# Variants of a minibinder against SecB

The target was preprotein translocase subunit SecB from Bacteroidales.

Target sequence (possibly a single domain): MKQAVFSLKNYSVVKVMLDLENIPPQCIFDLKIEPSGIYFQRERQYVLDLVFKASYKKENTDIEVINIKLKAVFSFGDMVQAGTIPPYFYANSIAIIFPYVRAFVSTITLQANVAPIMIPTLNVSLLEHELRRNTVLK

Starting binder sequence: SKEVEKIEKELEKAMEKVLKIIEKLAKAKSKKEKRKLEKELIKAFYELVKIYKRGFKLGDEFVDYFAKKALKFYDEDSKLMKKYFN

Modelled complex:
């Protein structure tokens, strides 16, 4: 079997905050997704952090309702030059983990007996750009 | 490979199912029907996750296929969500 250029080793949700106590009726949420990563060059491992946030405005203050952080670990195959990241990795890694975040957010909001928050697919090109910019080499 | 082709077909069907549920959800009239479809959609998301995990174990052939199909899928997903849910 041919070795993959990169693969998803594991992922976990490492932070969950859900605060539904004071949400106004028929509230419209501002949704944000903030990607970042750390590439561990020796280990050939990339750790992607994806933070999902939902908030609403009250009296010019942002009130955070949901803050979820997913951490995903990718490994690169031996064909990848040391210290490099394949150009298509950034978009593909986001595309791989995004359904996990959508499923999790919908699940916890449904389990909290509220209308589930359905995250639309965001602009993948924008998220790719943000991930590239927020990647740290170690 | 035959294993990759099988998973690719499974992925396409699962993606199509997600899009169809989103379309139905957008047209649903009652709160009861909407809640039912929301639960179906969450289940469909988890089915996608299972397929992704299996496919990425198979190597670069699936990764290349996924890169092409995922971008198109997410673009259509976004259009449906924006059009029907604002």
């Amino acid at each position: 079997m041919k070795q993959a250029v990169f693969s998803l080793k594991n992922y976990s949700v490492v932070k969950v905050m859900l605060d539904l106590e004071n949400i106004p009726p028929q509230c419209i949420f501002d949704l944000k997704i903030e990607p970042s990563g750390i590439y561990f060059q020796r280990e050939r491992q990339y750790v992607l952090d994806l933070v999902f946030k939902a908030s609403y405005k009250k009296e010019n203050t942002d009130i955070e309702v949901i803050n979820i952080k997913l951490k995903a670990v990718f490994s690169f195959g031996d064909m990848v030059q040391a210290g490099t990241i394949p150009p298509y990795f950034y978009a593909n890694s986001i595309a791989i983990i995004f359904p996990y975040v959508r499923a999790f957010v919908s699940t916890i909001t449904l389990q909290a007996n509220v209308a589930p928050i359905m995250i639309p697919t965001l602009n993948v090109s924008l998220l790719e750009h943000e991930l590239r910019r927020n990647t740290v080499l170690k | 490979s035959k294993e990759v082709e099988k998973i690719e077909k499974e992925l396409e069907k699962a993606m199509e199912k997600v899009l169809k549920i989103i379309e139905k959800l957008a047209k649903a009239k009652s709160k009861k029907e909407k809640r039912k479809l929301e639960k179906e959609l969450i289940k469909a998301f988890y089915e996608l996750v299972k397929i992704y995990k299996r496919g990425f174990k198979l190597g670069d052939e699936f990764v290349d296929y996924f890169a092409k199909k995922a971008l198109k899928f997410y673009d259509e997903d976004s259009k449906l969500m924006k059009k029907y849910f604002n």

All structures and effects on binding described here were computed, not measured.

## 1. Leu41Phe and Phe66Ile

Leu41Phe with Phe66Ile gave a poorer predicted binder than the starting design, which remained the template. Binder Leu41, in helix 2, had rested against target Met118, and binder Phe66, in helix 3, against target Ala95. The variant could not be placed reliably on the target, so its contacts offered no explanation.

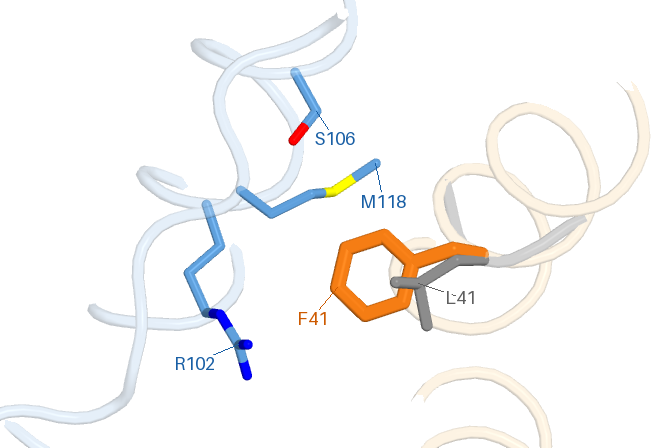
Leu41Phe overlaid on the template's pose, with the old side chain in gray, the new one in orange and target Arg102, Ser106 and Met118 in blue. Only one of the repeated predictions is pictured each time, with dashes for its possible hydrogen bonds; the text goes by what most predictions agree on, which may be fewer bonds.

## 2. Ile42Ala and Asp60Asn

Combining Ile42Ala and Asp60Asn left predicted binding about the same, and neither edit was kept. In the template, Ile42 of helix 2 lay against target Ser106 and Leu110, while Asp60 of helix 3 touched target Ala4. The variant's pose was uncertain, leaving it unclear how the smaller side chain and lost charge were accommodated.

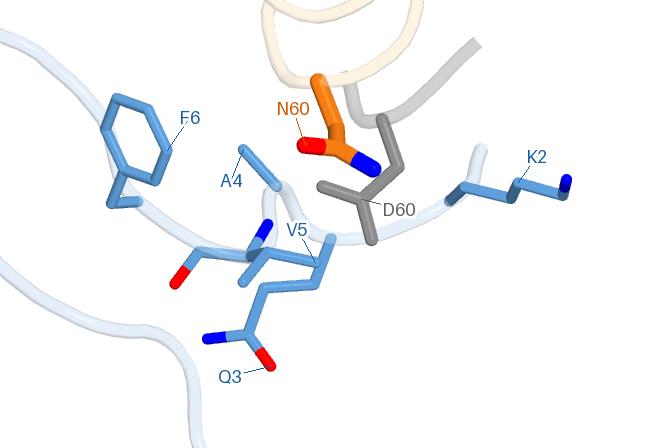
Asp60Asn with target residues Lys2 through Phe6.

## 3. Arg35Trp

Arg35Trp had no appreciable effect on predicted binding and was not adopted. Binder Arg35, in helix 2, had contacted target Leu110 and hydrogen-bonded to the backbone of target Val114. No dependable contacts could be assigned to the tryptophan, but the result suggested that arginine was dispensable here.

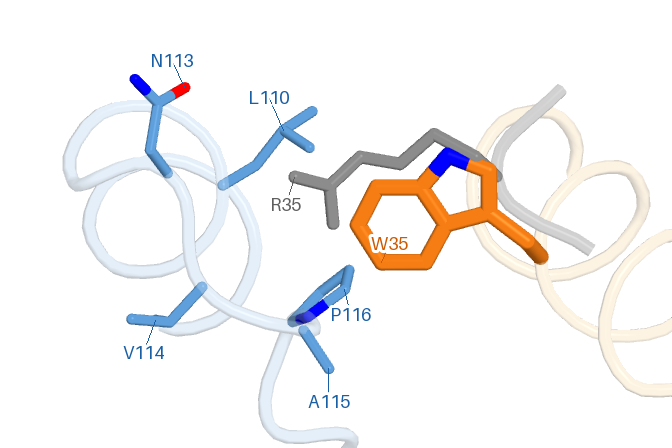
Arg35Trp with target Leu110, Val114 and Pro116.

## 4. Lys53Arg and Leu58Phe

The variant carrying Lys53Arg and Leu58Phe, both in helix 2, roughly matched the template in predicted binding and did not replace it. Binder Lys53 had only grazed target Tyr11 and Tyr100, whereas arginine hydrogen-bonded to Tyr11. Neither residue at binder position 58 made a persistent contact. Meanwhile, binder Asp77 and Ser78 lost their hydrogen bonds to target Thr121, which may have offset the new bond.

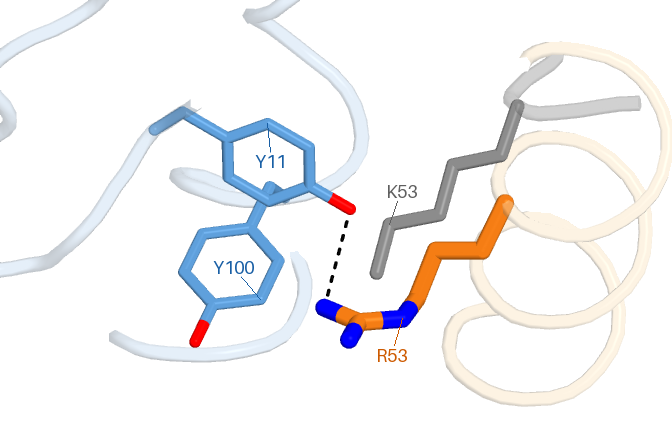
Lys53Arg with target Tyr11 and Tyr100.

## 5. Asp77Ser

Asp77Ser was predicted to destabilize the complex, so the aspartate stayed. From helix 3, binder Asp77 had formed a salt bridge with target Arg102, and had both touched and hydrogen-bonded to target Thr121. A short, neutral serine cannot supply that charge pairing. This was a plausible cause, although the variant's placement was too uncertain to confirm it.

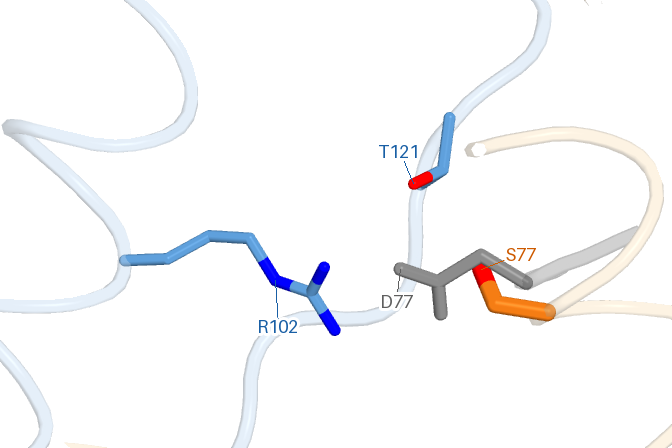
Asp77Ser overlaid on the template's pose, with target Arg102 and Thr121.

## 6. Phe45Asn and Ala67Leu

Together, Phe45Asn and Ala67Leu were predicted to boost binding greatly, and this variant became the template. In helix 2, binder Phe45 had leaned on target Arg102 and Ala103, while the smaller asparagine met target Pro99 instead. In helix 3, binder Ala67 had scarcely reached target Asn92, but leucine packed against both Asn92 and target Tyr88.

Farther along that helix, binder Tyr74 and Ser78 gained contacts with target Leu122, while binder Tyr74 and Asp77 lost theirs with target Thr121. The longer leucine may have filled vacant space, and a polar residue may have suited the surroundings of target Arg102, but neither edit was tested alone.

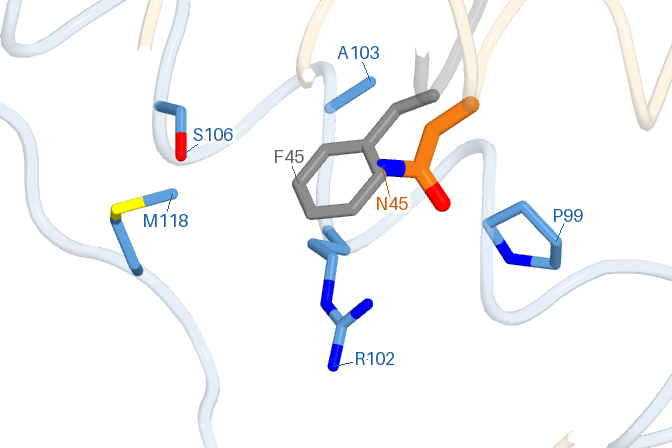
Phe45Asn with target Pro99, Arg102 and Ala103.

## 7. Leu58Asp and Tyr84Phe

Leu58Asp paired with Tyr84Phe produced a far poorer predicted binder and was discarded. In the current template, Leu58 of helix 2 touched target Met1, and Tyr84 of helix 3 touched target Met118. One edit put a charge in place of a nonpolar contact, and the other removed a hydroxyl group. Either could have mattered, and no reliable pose was available to distinguish them.

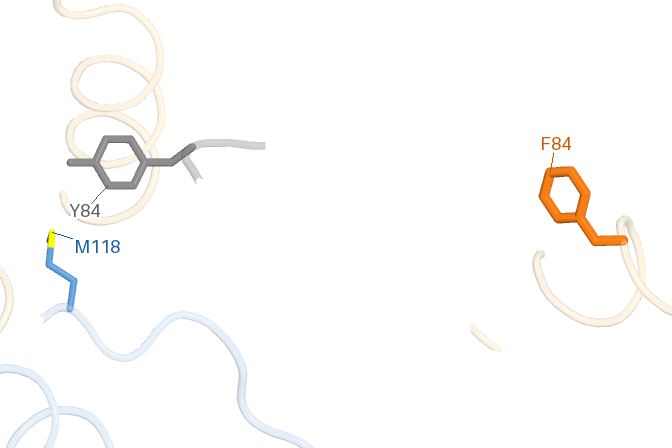
Tyr84Phe overlaid on the template's pose, with target Met118.

## 8. Asn45Asp

Asn45Asp was predicted to stabilize the complex and was carried into the template. This helix 2 position kept its contact with target Pro99 and gained a salt bridge to target Arg102. Asparagine and aspartate are nearly identical in size and shape, so the benefit most likely came from placing a negative charge beside the positively charged arginine.

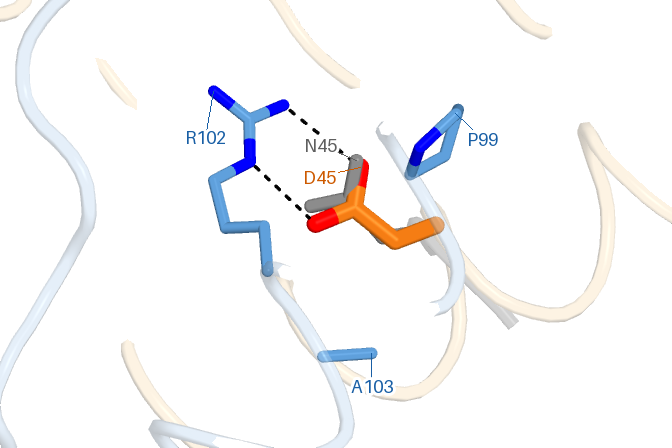
Asn45Asp with target Pro99, Arg102 and Ala103.

## 9. Glu3Trp and Phe66Asn

Glu3Trp and Phe66Asn were jointly predicted to diminish binding sharply, and the template was retained. Binder position 3, in helix 1, had no lasting contact with the target before or after. Binder Phe66 had covered target Asn92, Ala95 and Ile96, whereas asparagine merely brushed Asn92. Binder Tyr52 also lost contact with target Pro99. Removing a broad ring from this largely nonpolar patch was the likelier cause, although an indirect effect of the tryptophan could not be excluded.

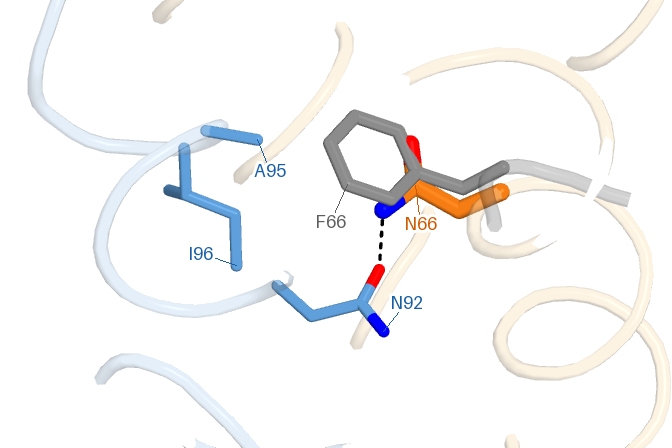
Phe66Asn with target Asn92, Ala95 and Ile96.

## 10. Tyr52Phe and Leu58Met

With Tyr52Phe and Leu58Met in helix 2, the variant was a poorer predicted binder and was set aside. Phenylalanine preserved the tyrosine's packing against target Ile96 and Pro99. Methionine lost the leucine's faint contact with target Met1, and binder Leu67 parted from target Tyr88. The contacts at the edited sites explained little, though the more distant loss may have contributed.

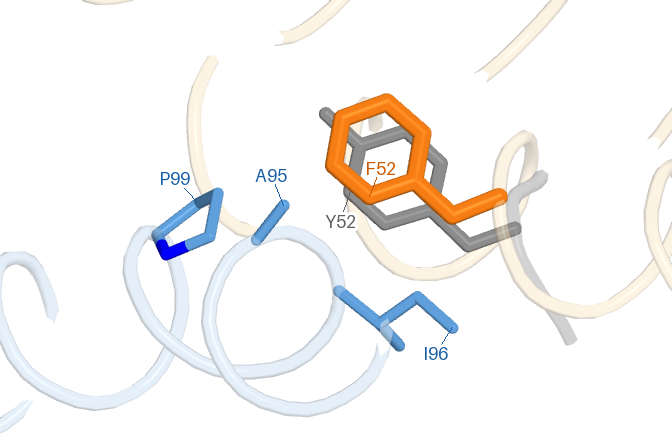
Tyr52Phe with target Ala95, Ile96 and Pro99.

## 11. Glu38Arg and Asp45His

The helix 2 edits Glu38Arg and Asp45His were predicted to destabilize the complex severely, and both were rejected. Binder Glu38 had lain against target Pro116 and Met118; arginine kept the former and exchanged the latter for target Leu110. Histidine touched target Pro99, Arg102 and Ala103 but lacked the aspartate's salt bridge. Binder Tyr46 also lost its hydrogen bond to target Thr107, and binder Leu67 its contact with target Tyr88.

The result was consistent with a preference for a small acidic residue at binder position 45, although the share due to Glu38Arg was unknown.

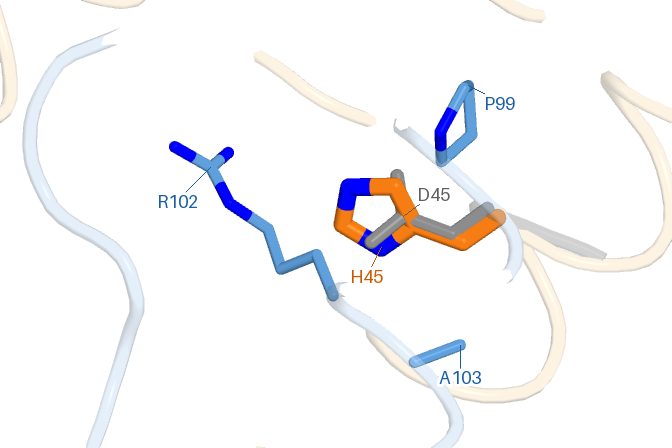
Asp45His with target Pro99, Arg102 and Ala103.

## 12. Tyr52Ala and Ser78Glu

Predicted binding diminished with Tyr52Ala and Ser78Glu, leaving the template unchanged. At binder position 52, alanine still touched target Ile96 but no longer reached Pro99. In helix 3, glutamate stayed against target Thr121 but lost the serine's hydrogen bond to the backbone of target Leu122. Binder Phe66 and Leu67 also separated from target Asn92 and Tyr88, respectively. New packing between binder Val63 and target Phe6 apparently did not compensate.

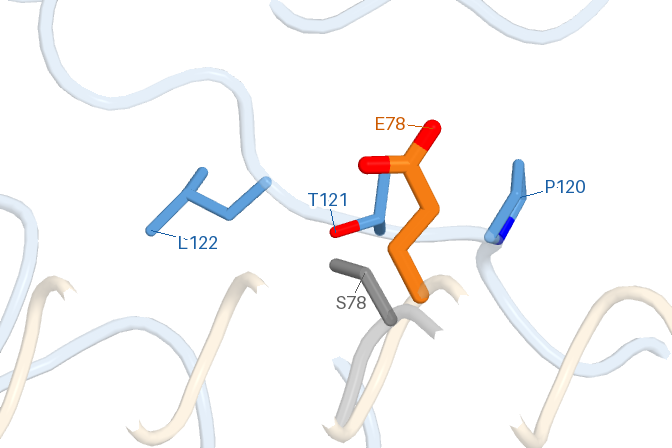
Ser78Glu with target Pro120, Thr121 and Leu122.

## 13. Phe56Tyr

Phe56Tyr made a poorer predicted binder and was not retained. The ring, in helix 2, remained against target Phe6 and Ile96, and the tyrosine added a hydrogen bond to target Asn92. However, binder Leu67 lost contact with target Tyr88. Accommodating the hydroxyl may have disturbed neighboring packing, or shielding it from water may have cost more than the new bond returned.

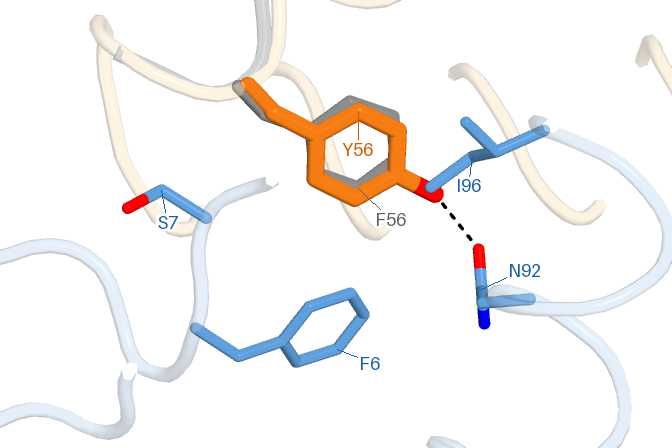
Phe56Tyr with target Phe6, Asn92 and Ile96.

## 14. Arg35Met and Leu71Tyr

Arg35Met with Leu71Tyr was essentially neutral for predicted binding, and the template stood. The contact at binder position 35 moved from target Leu110 to Pro116. In helix 3, binder Leu71 had touched target Val124, whereas tyrosine found no consistent partner. Neither original contact appeared essential, unless the edits had opposing effects.

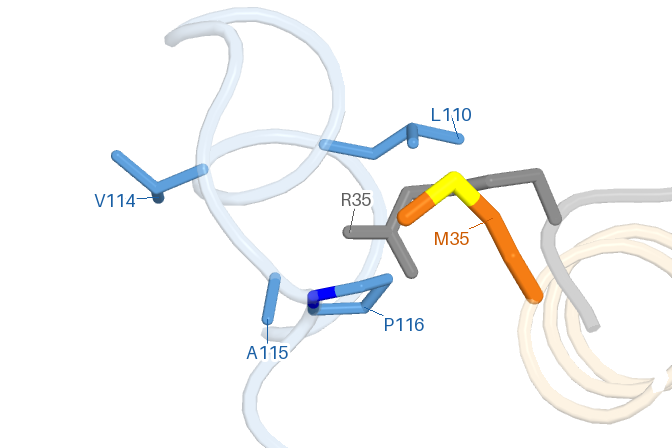
Arg35Met with target Leu110, Val114 and Pro116.

## 15. Val18Trp

Val18Trp was predicted to diminish binding greatly and was dropped. Binder Val18, in helix 1, had only skimmed target Arg102, while tryptophan packed against it. At the same time, binder Tyr46 lost its hydrogen bond to target Thr107, and binder Leu67 left target Tyr88. The bulky ring may have gained its local contact by shifting helices 2 and 3 out of their preferred fit.

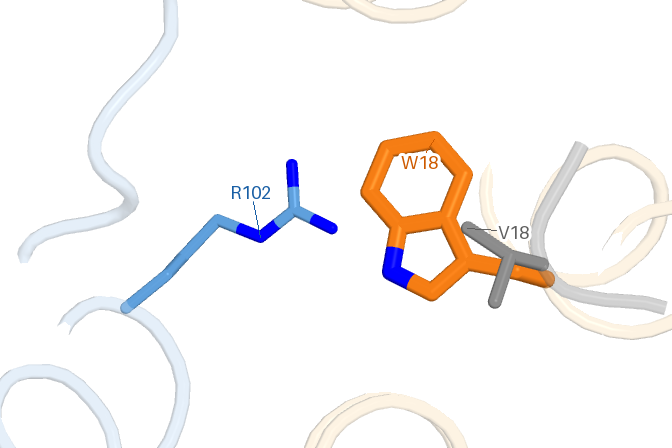
Val18Trp with target Arg102.

## 16. Leu71Pro and Phe85Leu

Leu71Pro and Phe85Leu, both in helix 3, yielded a far better predicted binder, which became the template. Proline gave up the leucine's contact with target Val124. At binder position 85, leucine stayed against target Pro120 but lost the phenylalanine's contact with target Met118. Binder Val63 gained packing against target Phe6, while binder Glu38 and Leu41 left target Met118 and binder Tyr52 left target Pro99.

These changes, mostly losses, did not explain the outcome. Proline often bends a helix and might have reseated helix 3, which would fit the lack of benefit when tyrosine shed the same contact. Neither edit was isolated, however.

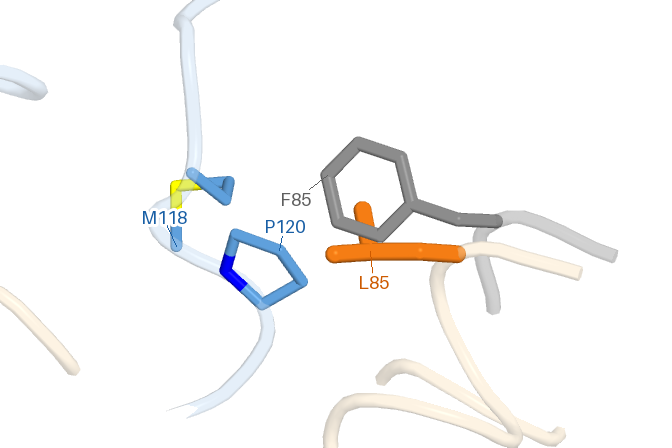
Phe85Leu with target Met118 and Pro120.

## Final design and predicted preferences

The best design was variant 16, a far better predicted binder than the start, from which it differed by Phe45Asp, Ala67Leu, Leu71Pro and Phe85Leu. Its interface was modelled with confidence.

Final binder sequence: SKEVEKIEKELEKAMEKVLKIIEKLAKAKSKKEKRKLEKELIKADYELVKIYKRGFKLGDEFVDYFLKKAPKFYDEDSKLMKKYLN

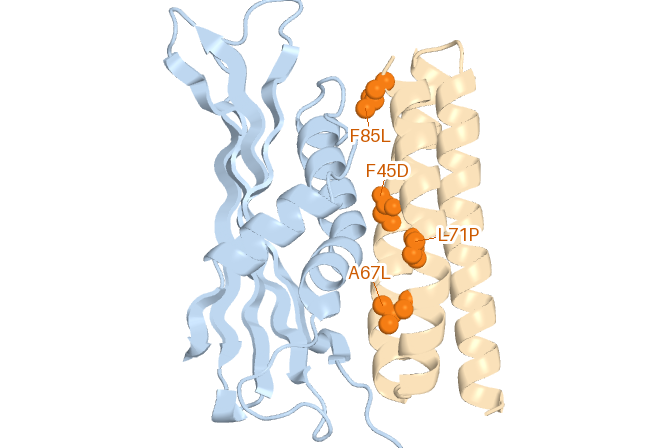
The final complex, with the target in pale blue, the binder in pale orange and side chains that differ from the start as orange spheres.

The predictions favored a largely nonpolar face on binder helices 2 and 3, with acidic side chains at positions 45 and 77 pairing with target Arg102. Single edits supported both aspartates, as well as phenylalanine over tyrosine at binder position 56, against target Phe6 and Ile96. Paired edits suggested a large hydrophobic ring at binder position 66, over target Asn92 and Ile96, and a leucine at position 67 reaching target Tyr88. Binder Pro71 and Leu85 were favored as a pair.

The final interface also included binder Tyr46 hydrogen-bonded to target Thr107, and binder Lys53, Asp60 and Tyr74 bonded to the target backbone. Binder Ile42, Leu48, Val49, Tyr52, Val63 and Met81 supplied further packing, although none of these residues was tested alone.

The predictions argued against removing negative charge near target Arg102, crowding that arginine from binder position 18, or making the ring positions 56 and 66 more polar. Several poorer predicted binders gained a local contact while binder Leu67 lost target Tyr88, suggesting that preserving the fit across the whole interface mattered more than adding an individual interaction.